# Side-chain replacements in an antibody Fv against ribosomal protein bS20

The target is the small ribosomal subunit protein bS20 from the Patescibacteria group.

Target sequence: MPIKPAAFKALRQTKKRTARNTKIRSDLEALVRRVRKTAGSDAAKAADWFRQTVKAIDRAVQRGVLKKNTAARTKSRLAKLIKSAAKR

Starting Fv, numbered sequentially along each chain: VH: QVQLVQSGAEVKKPGASVKVSCKASGYTFTNYYMNWVRQAPRQGLEWMGMIRPGDGTTRYAQKFKDRVTMTRDTSTSTVYMELSSLRSEDTAVYYCARSYDSHDTIDGMDYWGQGTLVTVSS VL: DIVMTQTPLSLSVTPGQPASISCRSSESLLADLNWISLYWYLHKPGQPPQLLIPLAENRASGVPDRFSGSGSGTDFTLKISRVEAEDVGVYYCMQAKQLPATFGGGTKVEIK

Predicted structure:
């Protein structure tokens, strides 16, 4: 069955969206890792990374890449980590 | 300051039921899961299940599913764990423990009640 | 259910010496955004269990720097760099990647 032009365009656009979403998730993972690694050694730097990470998380939720519950859980975990490290 | 205060020790015969209470204070009761964990003499810790006080949703470990019921009363910020058809191996200290809402599972249990000894003997 | 295996069953440690406790899971504990759903607890006699290290390596508030957690995948370690008398008790690892949450068998730490 030959593919109509509209079906071929839809497939191409799906591949682009998948690649973008994968990059967004990968970047989030890197930001989360950055906060976790710096919290114990440099609280001010970790707080700066945390603010950037919250923005990235909110954008990912808005784009449908990250579920709201996952976002809320991640923010809560990072905030507790930074608070705990600052009290050391 | 977060506090979880449990009801007192109980002595039961095999086949009976026990209902242990856990009263929460110092935080917003409906924002956290409440877990129940027990420890039999000379044994490790065993997670029994949890309740989400906001809507009453429960999840039970399969081992206890047919014998445990967890409920809450939001007006008194209290959760209850009822274990039926008691056996001698149910002799244990039972703890309530709060955890953050993690949707499909629990997070760490950061505050624990003082424990309630339940002794099951013939 | 995810099975958690702890070794050793007990440790007898001279004060000031290091201690190391191993925990292994039957499945990977890696979760969303690369969080590790592994938790360490200390159960001292006469007290309820105390959360020491959530999420494999993140010391809880008030936990001394001599405690550290590490590991990934299925192999995890709790280290105490210099054991003190107040560290006596039974240490448990727990997974919460999936319910039911499951604990390791415990490691009793004593002072010589």
């Amino acid at each position: 069955m030959p593919i109509k032009p509209a079906a071929f365009k839809a497939l191409r656009q799906t591949k682009k969206r998948t690649a973008r979403n994968t990059k967004i998730r990968s970047d989030l993972e890197a930001l989360v890792r950055r906060v976790r690694k710096t919290a114990g050694s440099d609280a001010a730097k970790a707080a700066d990374w945390f603010r950037q990470t919250v923005k990235a998380i909110d954008r990912a939720v808005q784009r449908g890449v990250l579920k709201k519950n996952t976002a809320a859980r991640t923010k809560s975990r990072l905030a507790k980590l930074i608070k705990s490290a600052a009290k050391r | 300051q977060v506090q979880l205060v449990q009801s007192g020790a109980e002595v039961k015969k095999p086949g009976a039921s026990v209902k242990v209470s856990c009263k929460a204070s110092g935080y917003t009761f409906t924002n956290y899961y409440m877990n129940w964990v027990r420890q039999a003499p000379r044994q490790g810790l065993e997670w029994m299940g949890m309740i989400r006080p906001g809507d009453g949703t429960t999840r039970y470990a399969q081992k206890f599913k047919d014998r445990v019921t967890m409920t809450r009363d939001t007006s008194t910020s209290t959760v209850y764990m009822e274990l039926s058809s008691l056996r001698s191996e149910d002799t244990a200290v039972y703890y309530c423990a709060r955890s953050y809402d993690s949707h499909d599972t629990i997070d760490g249990m950061d505050y624990w009640g003082q424990g309630t000894l339940v002794t099951v003997s013939s | 259910d995810i099975v958690m295996t702890q070794t050793p069953l007990s440790l007898s440690v001279t004060p000031g010496q290091p201690a190391s406790i191993s925990c292994r899971s039957s499945e990977s504990l890696l979760a969303d955004l690369n969080w590790i759903s592994l938790y360490w607890y200390l159960h001292k006699p006469g007290q309820p269990p105390q959360l020491l290290i959530p999420l494999a390596e993140n010391r809880a508030s008030g936990v001394p720097d001599r405690f550290s957690g590490s590991g990934s995948g299925t192999d995890f370690t709790l280290k105490i760099s210099r054991v003190e008398a107040e560290d006596v008790g039974v240490y448990y690892c727990m997974q919460a990647k999936q319910l039911p949450a499951t604990f390791g068998g415990g490691t009793k730490v004593e002072i010589k």

All structures and binding effects here are model predictions, and experiments might show otherwise.

## Light-chain contacts in CDR-L1 and CDR-L2

The first trial applies light D32->P and light N58->I to the starting design, which serves as the template, meaning the best design so far. Light D32, in CDR-L1, rests against target T70 and forms a salt bridge with target R73, while light N58, in CDR-L2, lies against target L81. The predicted effect on binding is strongly negative. No reliable pose emerges, and the pair is set aside.

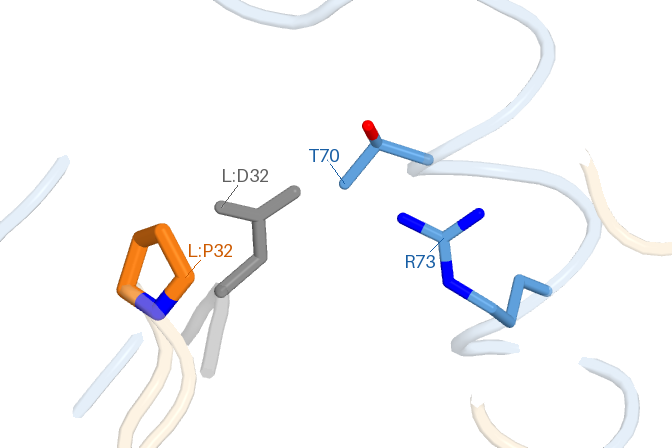
Light D32->P overlaid on the template's pose, with the old side chain gray, the new one orange, and target T70 and R73 blue. These views use one predicted model apiece and draw its polar contacts as dashes; the text counts only contacts that most of the models share.

The second trial takes light D32->P alone, removing the carboxylate that pairs with target R73. This form is predicted to perform worse than the template. Its placement is uncertain, but this template may depend on that salt bridge or accommodate proline's rigid backbone poorly.

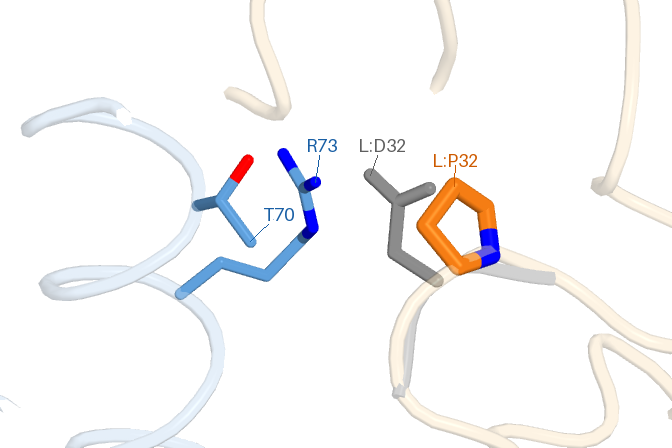
Light D32->P superimposed on the template's pose beside target T70 and R73.

The third trial takes light N58->I alone, exchanging the amide next to target L81 for a branched hydrocarbon. In this variant, the modelled interaction is greatly weakened. Isoleucine would seem a natural neighbour for leucine, and without a dependable pose the contacts offer no explanation.

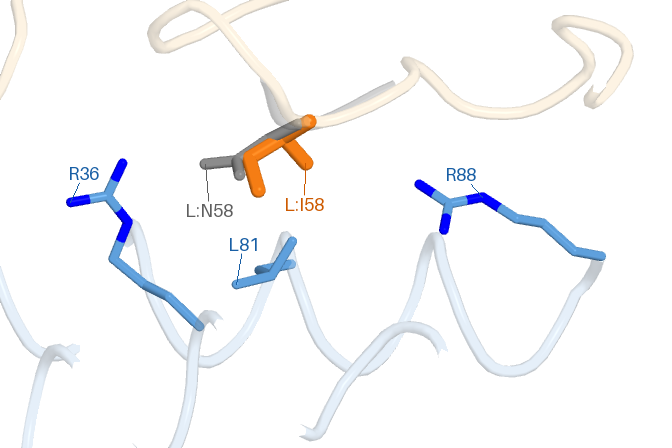
Light N58->I overlaid on the template's pose, with target R36, L81 and R88.

## CDR-L1 against the target helices

Light L33->W enlarges the side chain that sits against target T74. The replacement makes for a much worse predicted binder. The new contacts cannot be assigned with confidence, though the indole may be the wrong shape for the space that leucine fills.

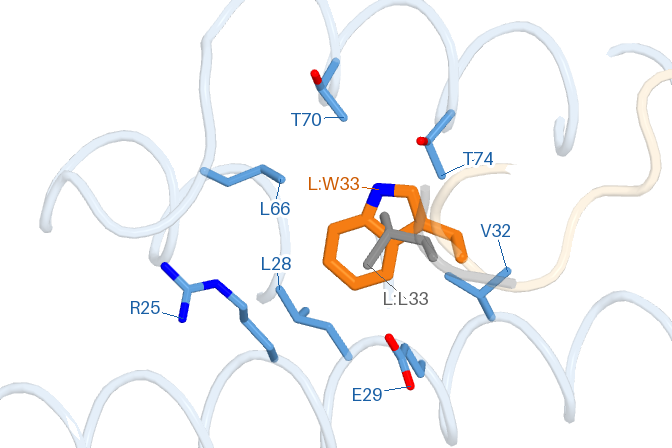
Light L33->W among target residues including L28, L66, T70 and T74.

Light W35->Y alters a residue that spans target V32, R36, R77 and L78. The prediction flags a large possible loss of affinity. The variant has no well-defined pose, plausibly because the smaller ring cannot cover the same surface of aliphatic side chains and arginine stems.

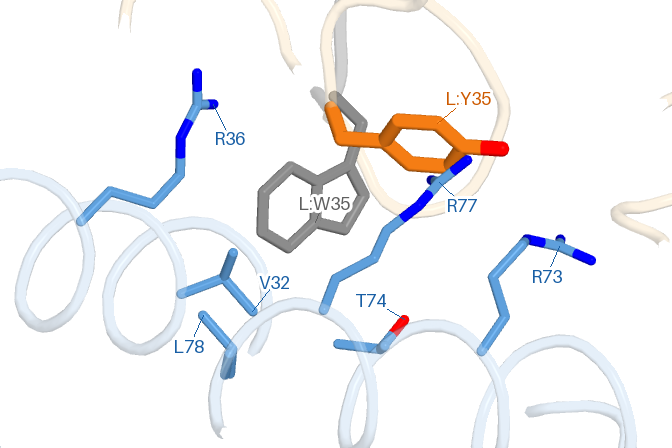
Light W35->Y placed on the template's pose near target V32, R36, R77 and L78.

Light N34->G removes a side chain that only grazes target E29, R33 and R36. Bearing this replacement, the Fv is expected to bind with about the same strength. The pose changes, and the glycine just brushes target T70. The asparagine thus seems to add little affinity, but with no gain from its removal the template stands.

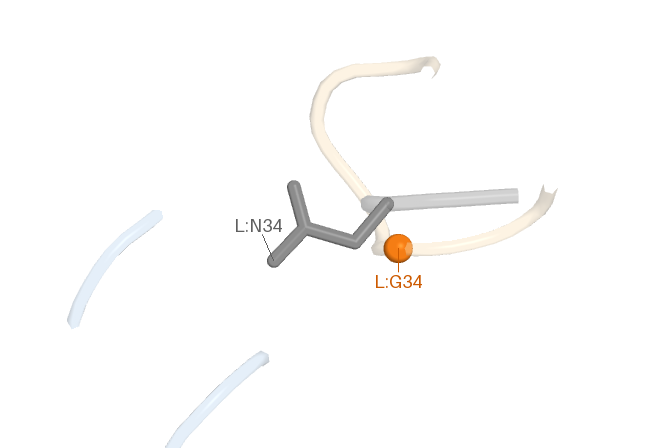
Light N34->G with the old binder laid onto the new pose, and no target residue near enough to draw.

Light L33->I keeps the size and hydrophobicity of the residue against target T74 but moves its branch point toward the backbone. The computed effect on binding is strongly negative. No trustworthy pose results, which suggests that shape matters here as well as nonpolar character.

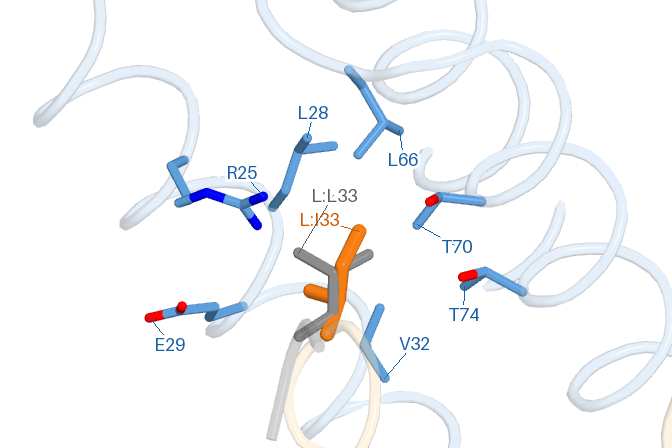
Light L33->I with nearby target L28, V32, L66 and T74.

Light L33->H puts a polar ring in place of the same leucine beside target T74. This form is predicted to perform far worse than the template. Its contacts remain unresolved, but a flat imidazole probably matches neither the shape nor the hydrophobicity of leucine. The starting design remains the template.

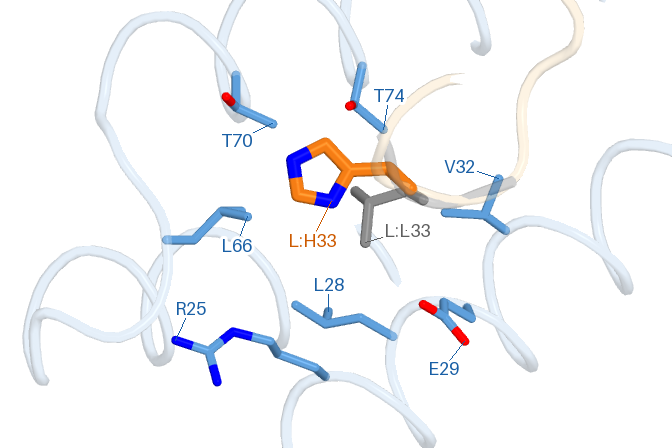
Light L33->H overlaid on the template's pose, with target L28, L66, T70 and T74.

## The surface around target K80 and R77

Heavy Y100->D, in CDR-H3, exchanges an aromatic ring lying against target K80 for a short acid. In this variant, the predicted interaction is strengthened. The aspartate stays against K80, forms a salt bridge with it and hydrogen bonds to target S76. Elsewhere, light W35 gains a hydrogen bond to target T74, while heavy H103 loses one to target N69. Pairing with the lysine's charge is the likely benefit, and heavy D100 enters the template.

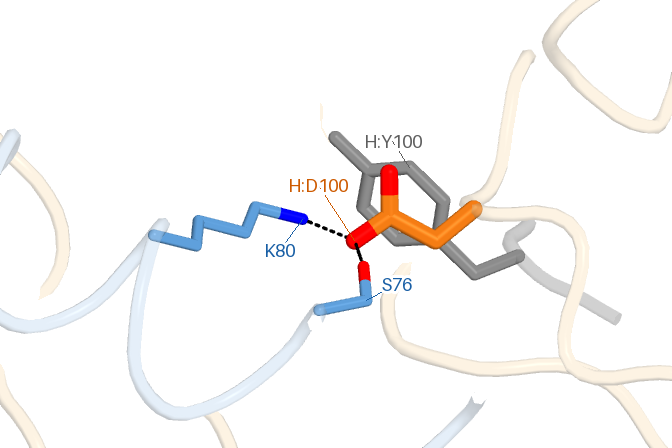
Heavy Y100->D beside target S76 and K80.

Light S37->D changes a CDR-L1 serine that has no persistent contact with the target. The replacement makes for a better predicted binder. The new carboxylate forms a salt bridge with target R77, although light D32 gives up a hydrogen bond to target T70. The acid probably exploits a positive charge that serine leaves unused, and the template now carries both heavy D100 and light D37.

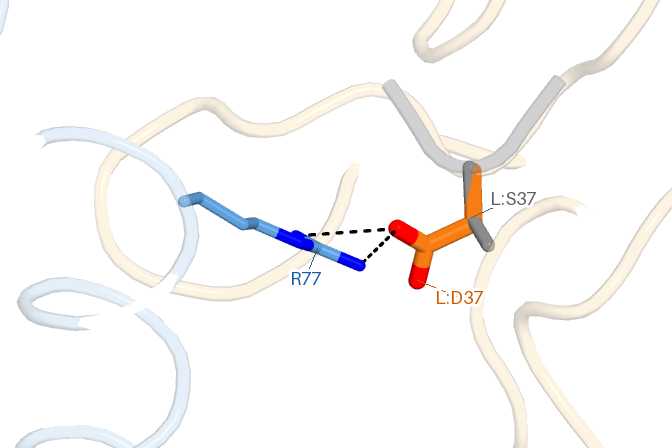
Light S37->D beside target R77.

## Light-chain positions near target T70 and L81

In the current template, light D32 touches target T70 and makes its salt bridge with target R25. The next trial tests light D32->Y, for which the prediction flags a large possible loss of affinity. The tyrosine hydrogen bonds to target R25 and lies against R25, L66 and T70, and heavy D100 picks up a hydrogen bond to target S76. However, light L33 loses contact with target L66 and T70, and light W35 loses its hydrogen bond to target T74. The bulky ring appears to win its contacts at its neighbours' expense, and it is not retained.

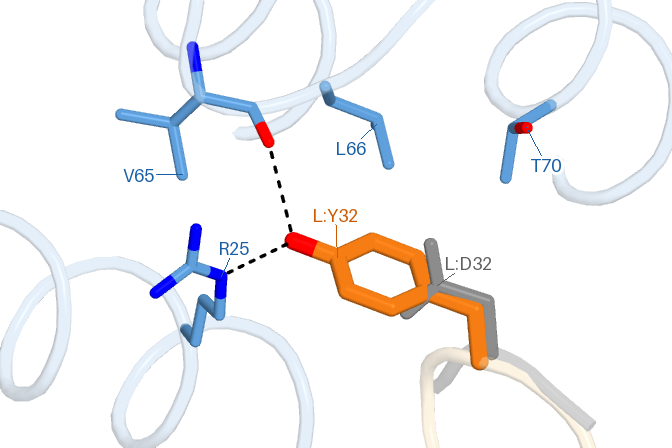
Light D32->Y with target R25, V65, L66 and T70.

Light D32->E lengthens the acid beside target R25 and T70 by one methylene. With this replacement, the Fv is expected to bind about as strongly as before. Glutamate touches and hydrogen bonds to T70 but lacks the bridge to R25, and light L33 loses its contact with T70. These changes may roughly cancel, implying that the R25 bridge is dispensable. The template keeps aspartate.

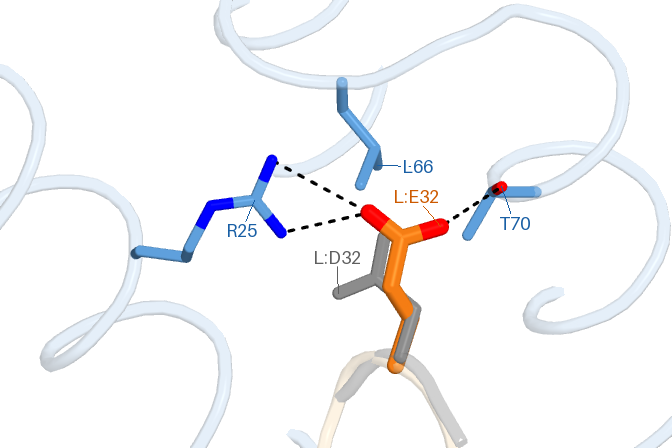
Light D32->E with target R25, L66 and T70.

Light D32->P and light N58->I are next applied together to this template, in which light D32 meets target R25 and T70 and light N58 has no lasting target contact. The predicted effect on binding is positive, and both are carried forward. Proline rests against target T70 and isoleucine against target L81, while light L33 no longer touches T70. Nonpolar packing and a stiffer CDR-L1 could each contribute, but neither replacement is tested alone in this background.

The same pair is strongly unfavourable in the first trial, and the two templates differ only at heavy 100 and light 37. One reading is that the added aspartates hold the Fv in a position where proline and isoleucine can pack usefully.

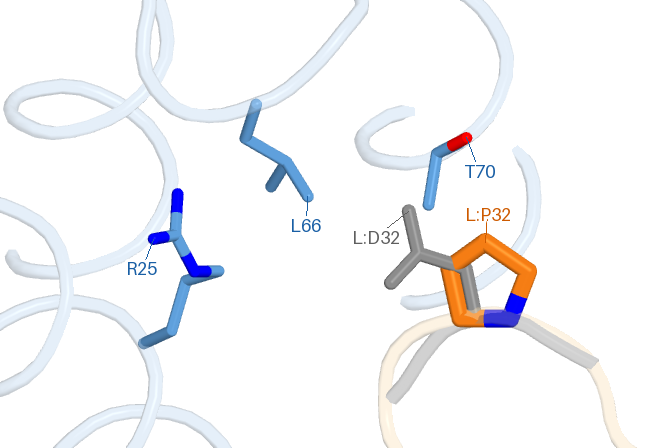
Light D32->P with target R25, L66 and T70.

## Contacts around target T74 and R73

Light L33->T shortens a side chain that now nestles among target L28, L66 and T74, and adds a hydroxyl. This form is predicted to perform far worse than the template. No secure pose is obtained, but threonine is probably too short and polar for this largely hydrophobic patch, and it shares isoleucine's early branching.

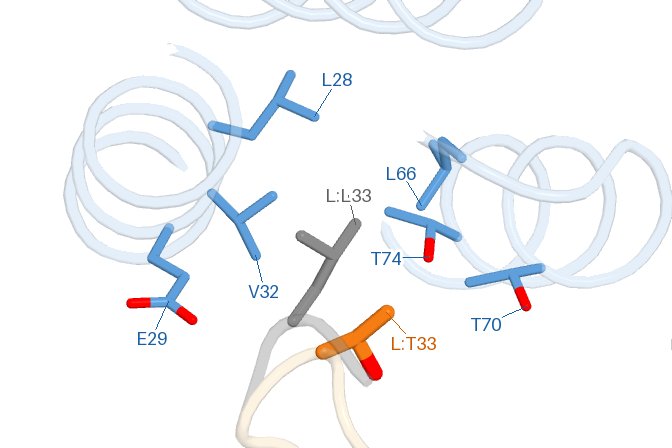
Light L33->T superimposed on the template's pose near target L28, L66 and T74.

Light L33->H is then tried in the current template, again removing the leucine from target L28, L66 and T74. The modelled interaction is greatly weakened, and the variant cannot be placed reliably. The replacements accumulated elsewhere apparently do not relax the preference for leucine, which stays.

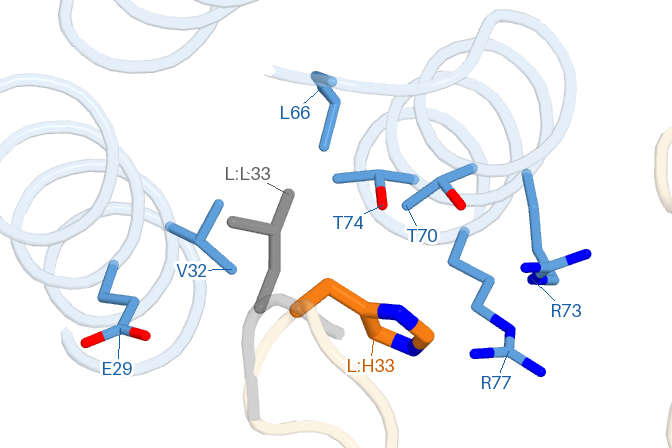
Light L33->H overlaid on the template's pose near target V32, L66, T70 and T74.

Heavy S102->N alters a CDR-H3 residue that lies against target R73 and shares a backbone hydrogen bond with it. The replacement makes for an essentially unchanged binder in the prediction. Asparagine keeps both interactions, presumably because they depend little on which small polar side chain is present. The template retains serine.

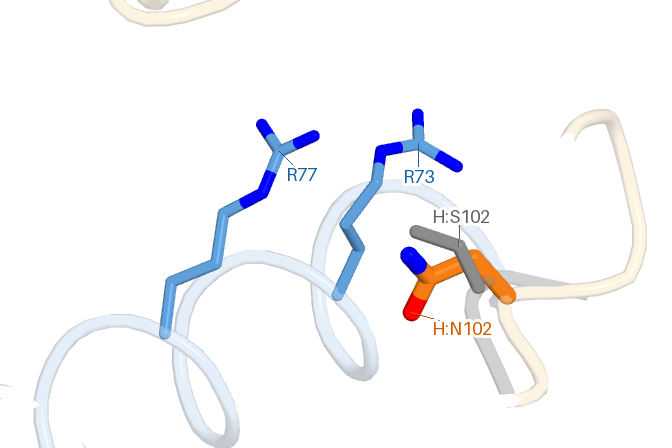
Heavy S102->N with target R73 and R77.

## The interface as a whole

The best design of the series carries heavy Y100->D with light D32->P, S37->D and N58->I. It is predicted to bind far better than the starting Fv, and its interface is modelled with confidence.

Final sequence: VH: QVQLVQSGAEVKKPGASVKVSCKASGYTFTNYYMNWVRQAPRQGLEWMGMIRPGDGTTRYAQKFKDRVTMTRDTSTSTVYMELSSLRSEDTAVYYCARSDDSHDTIDGMDYWGQGTLVTVSS VL: DIVMTQTPLSLSVTPGQPASISCRSSESLLAPLNWIDLYWYLHKPGQPPQLLIPLAEIRASGVPDRFSGSGSGTDFTLKISRVEAEDVGVYYCMQAKQLPATFGGGTKVEIK

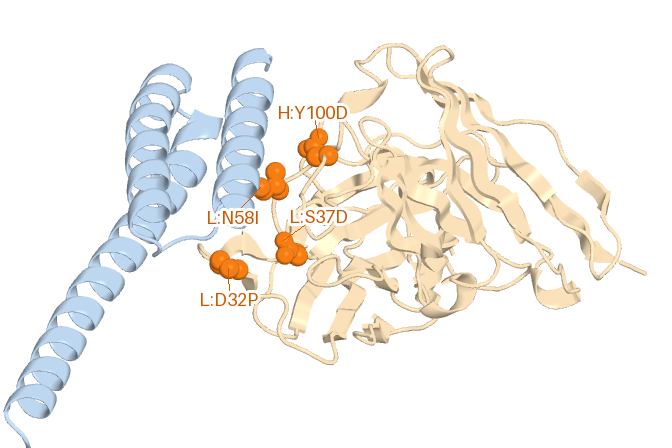
The whole final complex, with the target pale blue, the binder pale orange and the side chains that differ from the start as orange spheres.

The predictions favour acidic side chains facing the target's basic helical surface. Heavy D100 and D110 pair with target K80, heavy D107 and light D37 with target R77, heavy D104 with target R73, and light E57 with target R36. Of these, only heavy D100 and light D37 are supported by individual replacements.

They also favour closely fitted hydrophobic residues: leucine at light 33 against target L28, L66 and T74, and tryptophan at light 35 across target V32, R36, R77 and L78, with a hydrogen bond to T74. Proline at light 32 and isoleucine at light 58 are favoured as a pair once heavy D100 and light D37 are present. There is some latitude for glycine at light 34, glutamate in place of aspartate at light 32, and asparagine at heavy 102.

The predictions argue against changing the size, branching or polarity of light L33, against tyrosine at light 32 or 35, and against introducing light P32 or I58 into a design that lacks the two added aspartates.